Target, the cytochrome c oxidase copper chaperone Cox17 from Aspergillus: MSWLFGSSKPESAPAAAPTESAAPAEKPKPCCVCKTEKTARDDCMLFSKTDDPTQECKSMIDQYKACMAGYGFKV

Starting nanobody (VHH): QLQLVESGGGLVQAGGSMRLSCAASGFISNMIMGWHRQAPGKQRELVAKILEGKTVYDDSVKGRFTISRDNTKNTVYLQMNSLKVEDTAVYYCAAHDLEDPLGPEYWGQGTQVTVSS

Predicted starting complex, target first:
Amino acid sequence: MSWLFGSSKPESAPAAAPTESAAPAEKPKPCCVCKTEKTARDDCMLFSKTDDPTQECKSMIDQYKACMAGYGFKV
Amino acid sequence: QLQLVESGGGLVQAGGSMRLSCAASGFISNMIMGWHRQAPGKQRELVAKILEGKTVYDDSVKGRFTISRDNTKNTVYLQMNSLKVEDTAVYYCAAHDLEDPLGPEYWGQGTQVTVSS
Repeated sequence: MSWLFGSSKPESAPAAAPTESAAPAEKPKPCCVCKTEKTARDDCMLFSKTDDPTQECKSMIDQYKACMAGYGFKV
Repeated sequence: QLQLVESGGGLVQAGGSMRLSCAASGFISNMIMGWHRQAPGKQRELVAKILEGKTVYDDSVKGRFTISRDNTKNTVYLQMNSLKVEDTAVYYCAAHDLEDPLGPEYWGQGTQVTVSS
């Protein structure tokens, strides 16, 4: 009950609450993590009207890279 | 290093149609592919971009041009309909690899499109 209940705290964490992730799972695939960050980067790059979308979108490129690095993926 | 080769350009009468092709030497599935054009005496301008199923077009070509891709052939197309004299330009294929987003953009050598009245 106690961890079942981490007291009804917001759902954000917990995943640490190792629900479907309680058992050792296969490593997540690159396709399947950091989707919000990937979408933000891709949309910024795609919809940029400048000659240098990399510079315009640098922060989003870096955020996706950092998120993926947290899962051990180099991007 | 990715190489891009455009083809399909030439002379066409106004109101006509033409399809450009851009053959890539490698996989393009994770790339933003695009077409740009440069008319004499003008700066190069974006025509269209595609990433997966999303497309972007310059306002001057919307409704007339369609970008598409065939990832199994590593080829990108630009279907140009209702051509106007102001569409006359050298058309360039470009690619940006999202697996190396800070790396270089890749550019083809260009293909001439000339629209006569």

The site was largely helical, with a hydrophobic patch of target Met45, Leu46 and Phe47 beside the acidic Asp42 and Asp43. The binder's CDR2 gathered around target Leu46, Ile32 of CDR1 lay against Met45 and Leu46, and CDR3 reached from target Arg41 and Met45 across to Thr54 and Ile61. Numbering is sequential along each chain and follows no antibody scheme. Every structure described here, and every gain, loss or lack of change, is a computational estimate and was not measured.

The first variant combined I32F, L51W and V56I, and its predicted binding was weaker than that of the starting design. Binder Ile32, Leu51 and Val56 had all rested on target Leu46, also touching Met45, Asp42 and Phe47, respectively. The larger side chains may have crowded this patch, but the variant could not be placed reliably on the target. The starting design remained the current lead.

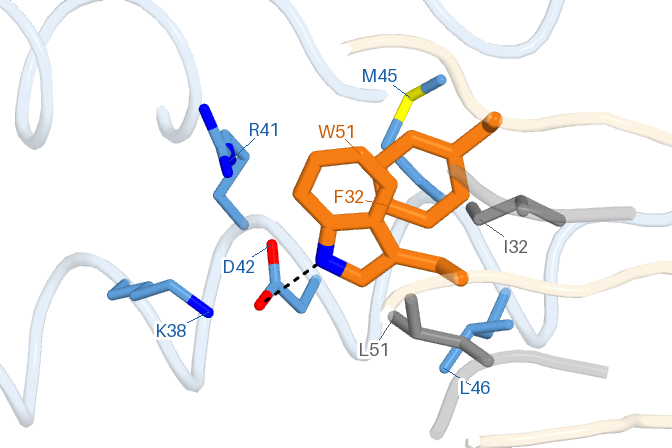
I32F and L51W near target Asp42, Met45 and Leu46, with old side chains in gray, new ones in orange and target residues in blue. Here and below, any dashes link polar atoms that lie close in one sampled model; the description keeps to bonds found in a majority of the models.

L98V and E105T, both in CDR3, were predicted to be harmless but brought no gain, and were not kept. Binder Val98 retained the backbone hydrogen bond to target Arg41, though its shorter side chain lost Met45. Thr105, like the glutamate before it, only grazed the target. Elsewhere, new contacts with target Asp51 and Met45 came alongside a lost hydrogen bond to Leu46, so the changes may have cancelled out.

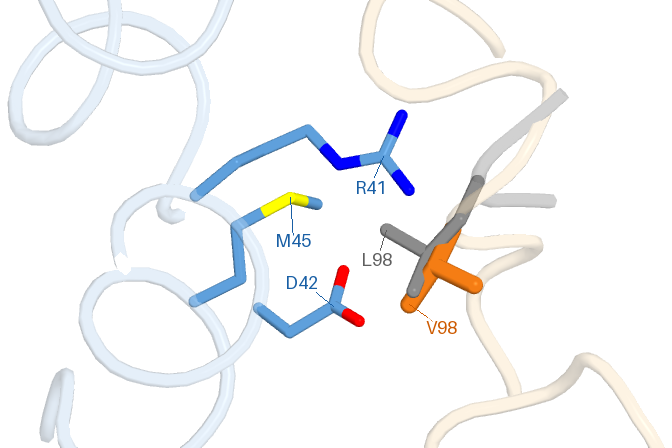
L98V beside target Arg41, Asp42 and Met45.

Together, I50L, L51N, V56F and L98V were expected to hurt. Binder Ile50 had hardly met the target, whereas Leu51 and Val56 both covered target Leu46. A polar asparagine and a bulky phenylalanine might each fit that surface poorly, though no dependable pose emerged to show it. Since L98V had just appeared in a neutral variant, the CDR2 substitutions were the likelier cause.

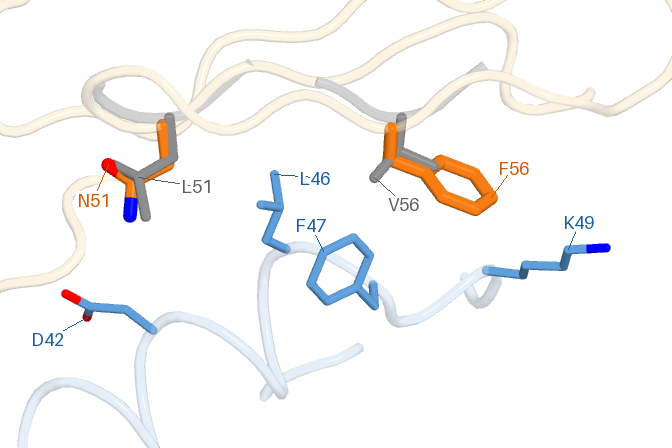
V56F and L51N with target Asp42, Leu46 and Phe47.

With K49N and L98Y, predicted binding was far weaker. Binder Lys49 in CDR2 had lain along target Leu46 and hydrogen-bonded to the backbone of Met45, Leu46 and Ser48. A lysine amine suits the exposed carbonyls at a helix end, which asparagine may be too short to reach. Tyr98 also put a ring where leucine had met target Met45. No convincing complex formed, and the two effects could not be separated.

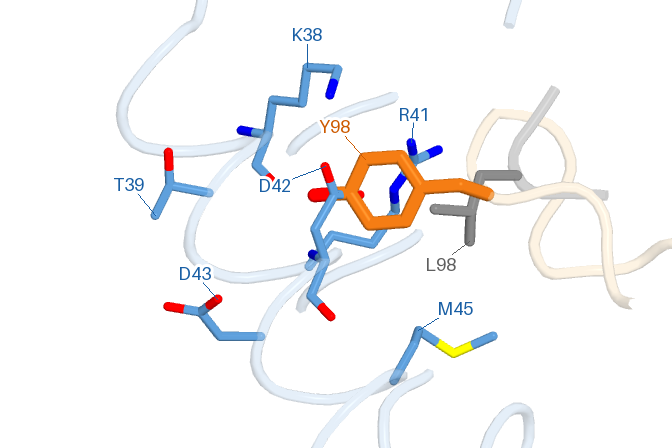
L98Y, laid onto the earlier design's pose, near target Arg41, Asp42 and Met45.

The pair K54R and D97S was predicted to be helpful, and this variant became the current lead. Binder Arg54 in CDR2 preserved the lysine's salt bridge to target Asp43 and its packing on Leu46. Position 97 in CDR3 had no stable target contact before or after, although removing a negative charge might suit a site rich in aspartate. Framework Arg44 and Trp107 picked up target Asp51, while target Leu46 lost its contact with binder Ile32 and its hydrogen bond from binder Lys49. These contacts did not clearly explain the gain.

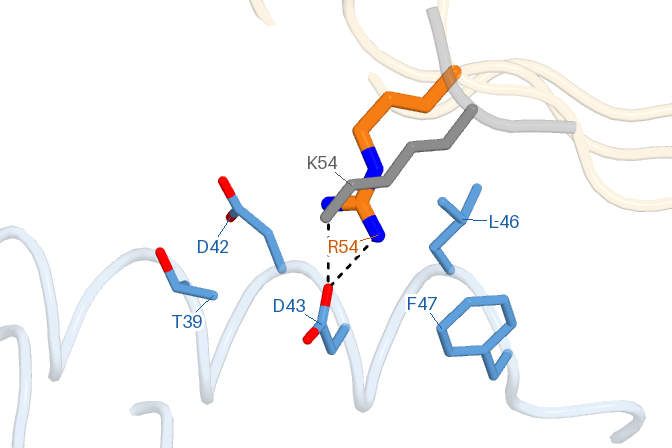
K54R beside target Asp42, Asp43, Leu46 and Phe47.

L51V, H96F and L102F, made on the new lead, were predicted to be very harmful. Binder Leu51 had touched target Asp42, while in CDR3 His96 had met Met45 and Leu102 had met Thr54 and Ile61. The variant found no settled binding position. Shortening one side chain while enlarging two may have spoiled the fit, even though all three replacements were hydrophobic.

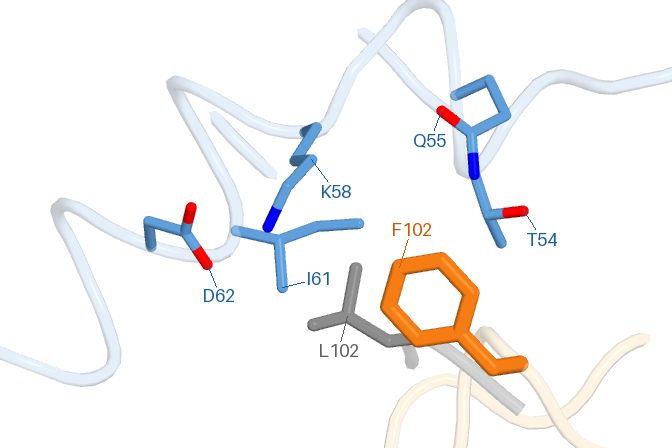
L102F near target Thr54, Lys58 and Ile61.

A variant carrying E52D, R54I and V56A in CDR2 had much weaker predicted binding. Binder Glu52 had only brushed target Lys38, but the other two positions were well engaged. Isoleucine could not replace the salt bridge from Arg54 to target Asp43, and alanine offered less surface than Val56 to target Leu46 and Phe47. Without a reliable pose, both remained plausible causes.

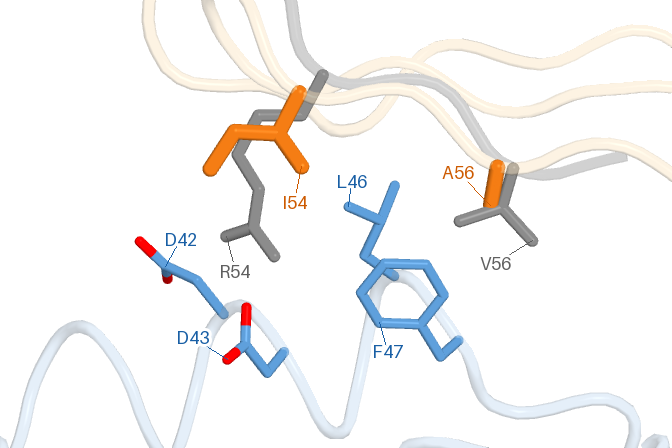
R54I and V56A with target Asp43, Leu46 and Phe47.

K49N, L51V and L102M were expected to hurt badly. They put at risk the hydrogen bonds from binder Lys49 to the backbone of target Met45 and Ser48, along with the packing of binder Leu51 on Asp42 and of binder Leu102 on Thr54 and Ile61. The complex was too uncertain to read. K49N and L51V had each appeared in an earlier large loss, but neither had been tried alone.

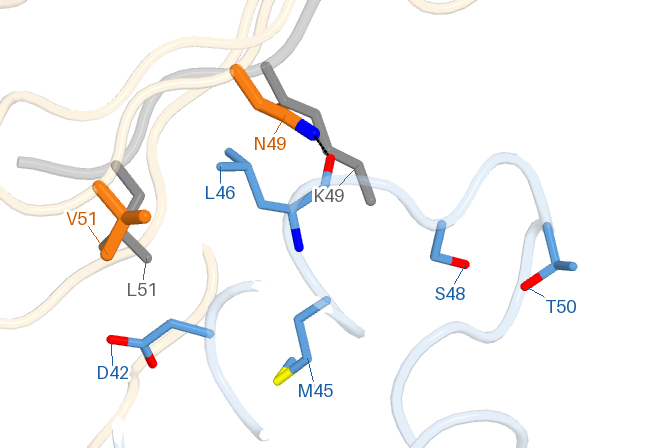
K49N and L51V near target Asp42, Met45, Leu46 and Ser48.

Predicted binding was also far weaker for K49N, R54S, L102I and E105D. The first two removed long, positive CDR2 side chains that had bonded to the target's backbone and to its Asp43. In CDR3, Ile102 reshaped a contact with target Thr54 and Ile61, and Asp105 kept a negative charge that had sat close to target Asp52. Loss of the CDR2 bonds seemed the likeliest reason, though no trustworthy pose supported it.

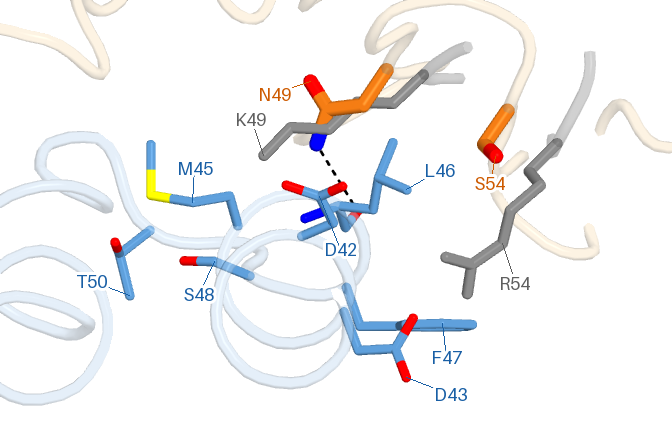
K49N and R54S with target Asp43, Met45, Leu46 and Ser48.

The combination of K49A, L98Q, E99V and E105F was predicted to be strongly harmful. Alanine could not make the side-chain hydrogen bonds of binder Lys49, and Gln98 placed a polar group where leucine had rested on target Arg41 and Met45. The other two substitutions removed CDR3 acids near target Val75 and Asp52. Any benefit from that was hidden in a variant with no well-defined binding position.

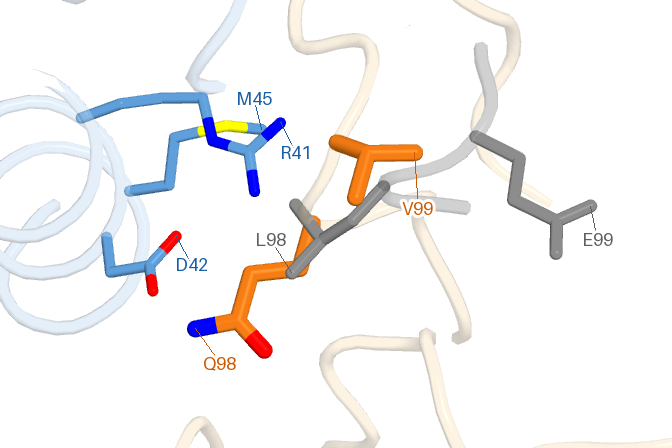
L98Q and E99V, laid onto the earlier design's pose, near target Arg41, Asp42 and Met45.

K49Q alone made predicted binding far weaker. Glutamine can donate hydrogen bonds, but it is shorter than lysine and uncharged, and the variant could not be positioned with confidence. This isolated binder position 49 and suggested that the current lead relied on the lysine's hold on the backbone of target Met45 and Ser48.

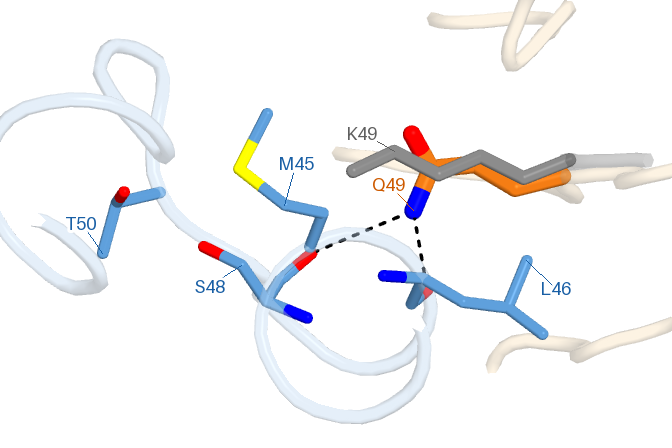
K49Q beside target Met45, Leu46, Ser48 and Thr50.

Three CDR3 substitutions, E99L, P101S and E105T, were expected to help and were carried forward. Binder Glu99 had scarcely reached target Val75, whereas Leu99 packed against it and made a backbone hydrogen bond to Lys65. Ser101 gave up the proline's contacts with target Met45 and Thr54, kept Ile61, and added packing on Lys58 and a hydrogen bond to Asp62. Thr105 replaced a like-charge approach to target Asp52 with hydrogen bonds to that residue and the backbone of Asp51. Binder Leu102 lost target Ile61, and binder Glu52 came close to the similarly charged Asp42. Small hydroxyl side chains appeared to suit the target's acids, though no single substitution could be credited.

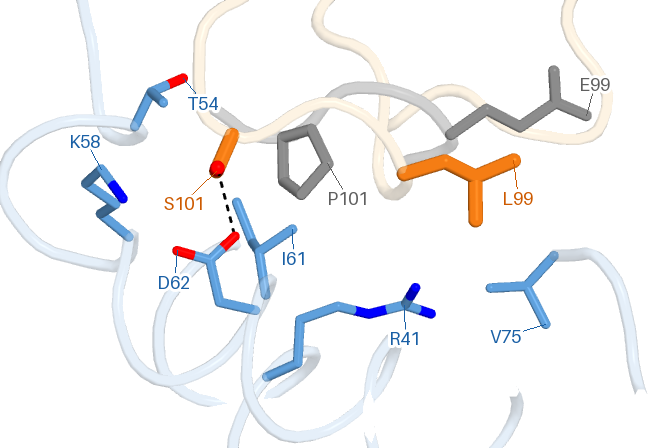
P101S and E99L near target Lys58, Ile61, Asp62 and Val75, with the old binder laid onto the new pose.

I32L, L51F, R54Q and G103Y left predicted binding about the same, and the current lead stood. Binder Gly103 had just skimmed target Thr54, but Tyr103 lay along the helix from Thr54 to Lys65 and hydrogen-bonded to Asp62. Phe51 extended the leucine's packing to target Arg41 and Met45. Against this, Gln54 lost the salt bridge to target Asp43, Leu32 lost target Leu46, and binder Leu98 let go of Arg41. The added contacts seemed only to offset those given up.

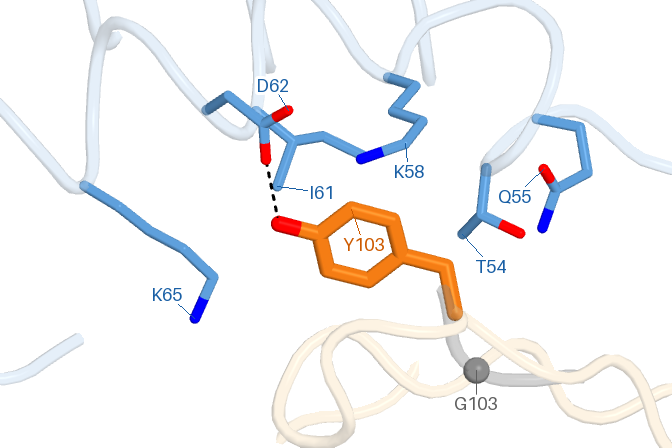
G103Y with target Thr54, Lys58, Ile61, Asp62 and Lys65.

The single substitution H96S was predicted to be helpful and entered the current lead. Binder His96 had touched target Met45 and Thr54 and hydrogen-bonded to the latter, while Ser96 simply sat against Pro53. The contacts alone did not account for the gain. One reading was that a small residue here let CDR3 settle more comfortably against the target.

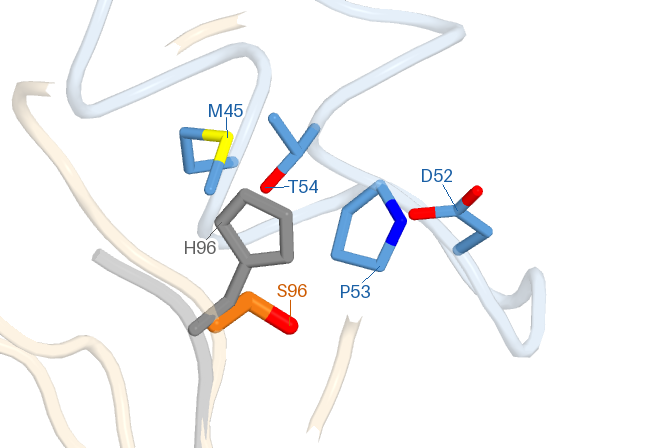
H96S near target Met45, Pro53 and Thr54.

On its own, I32L was predicted to be harmless, with no advantage, and was not adopted. The CDR1 side chain stayed on target Met45 and exchanged Leu46 for Pro53, while the binder's framework Leu46 lost contact with the target's Lys49. Either aliphatic isomer seemed to serve at position 32.

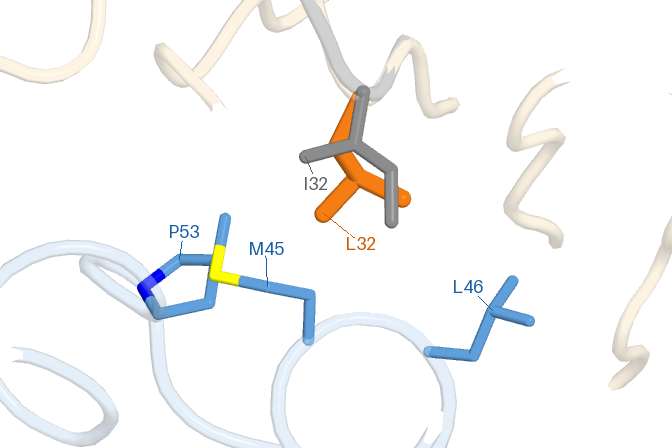
I32L beside target Met45, Leu46 and Pro53.

For L51V, V56D and S96Y, predicted binding was much weaker. Binder Val51 kept target Leu46 but lost Asp42. Asp56 still lay on target Leu46 and Phe47, where a carboxylate would probably lose water without gaining a partner. Tyr96 added contact with target Asp51, yet the hydrogen bonds from binder Leu99 to Lys65 and from binder Thr105 to Asp52 disappeared, perhaps because the ring displaced CDR3.

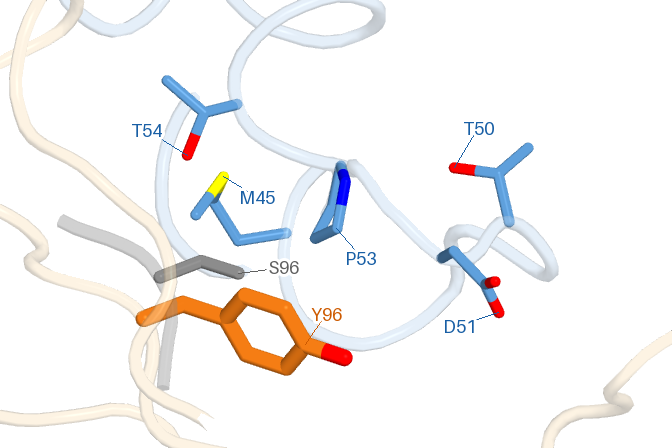
S96Y with target Met45, Asp51, Pro53 and Thr54.

I32L, K49G, L98V and G103A were together expected to help, and the variant became the current lead. Binder Leu32 now touched target Pro53 as well as Met45 and Leu46. Val98 kept the leucine's contacts with target Arg41 and Met45, and Ala103 stayed marginal beside Thr54. Gly49 gave up the lysine's hydrogen bonds and made almost no contact, so the gain was hard to explain, given the earlier losses at that position. The remodelled CDR3 may have made the lysine dispensable, or glycine may have allowed a fit that asparagine, alanine and glutamine did not.

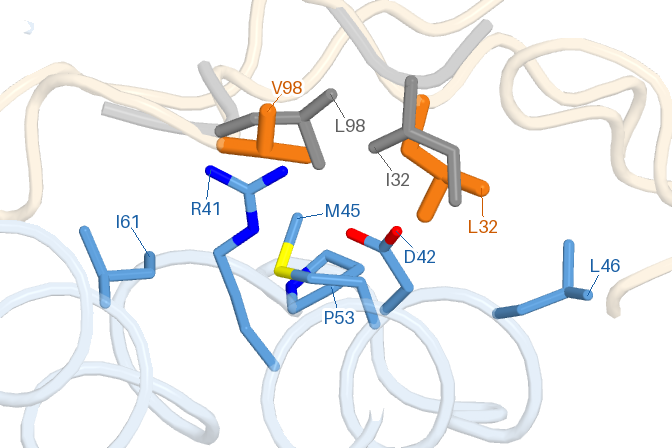
L98V and I32L near target Arg41, Met45, Leu46 and Pro53.

R54W, S96F and S101N were predicted to be very harmful and were not kept. Tryptophan removed the charge that binder Arg54 had paired with target Asp43, and phenylalanine put bulk back beside target Pro53. Asparagine altered the reach of binder position 101, where serine had hydrogen-bonded to target Lys58 and Asp62. No credible pose was available to distinguish these causes.

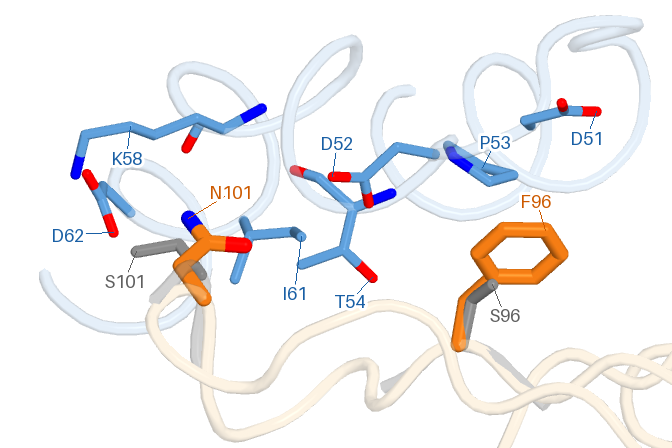
S101N and S96F, laid onto the earlier design's pose, near target Pro53, Lys58 and Asp62.

The best design carried I32L, K49G, K54R, H96S, D97S, L98V, E99L, P101S, G103A and E105T. Its predicted binding was far stronger than that of the starting design, and its interface was modelled with confidence.

Final sequence: QLQLVESGGGLVQAGGSMRLSCAASGFISNMLMGWHRQAPGKQRELVAGILEGRTVYDDSVKGRFTISRDNTKNTVYLQMNSLKVEDTAVYYCAASSVLDSLAPTYWGQGTQVTVSS

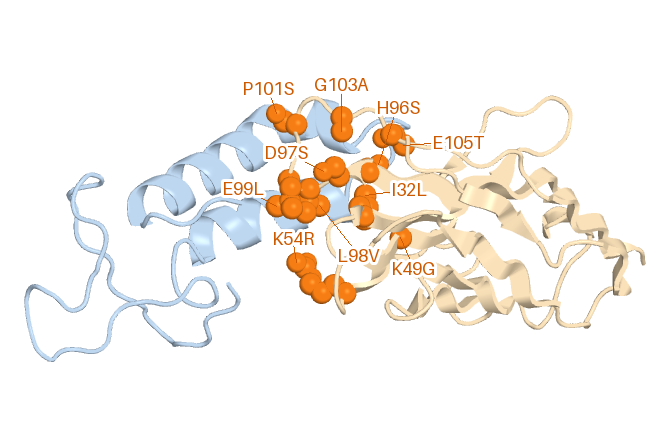
The whole final complex, with the target in pale blue, the binder in pale orange and side chains that differ from the start as orange spheres.

Overall, the predictions favored aliphatic cover for the target's Met45, Leu46 and Phe47, supplied by leucine or isoleucine at binder position 32, valine at 56, and valine or leucine at 98. Binder Leu51 against target Asp42 and binder Leu99 against target Val75 extended that packing. Around it, they favored positive or hydroxyl partners for the target's aspartates: binder Arg54 for Asp43, framework Arg44 for Asp51, Thr105 for Asp52 and Ser101 for Asp62. A small serine at binder position 96, beside target Pro53, was the only gain traced to a single substitution.

The predictions disfavored variants with phenylalanine or tyrosine at binder position 96, any tested replacement of Val56, or valine, asparagine or tryptophan at 51, although all of these came with other substitutions. Losing the positive charge at 54 was tolerated only in a variant that added packing elsewhere. Binder Lys49 appeared to depend on context: it was replaced successfully only by glycine, with accompanying substitutions and after CDR3 had gained its new contacts.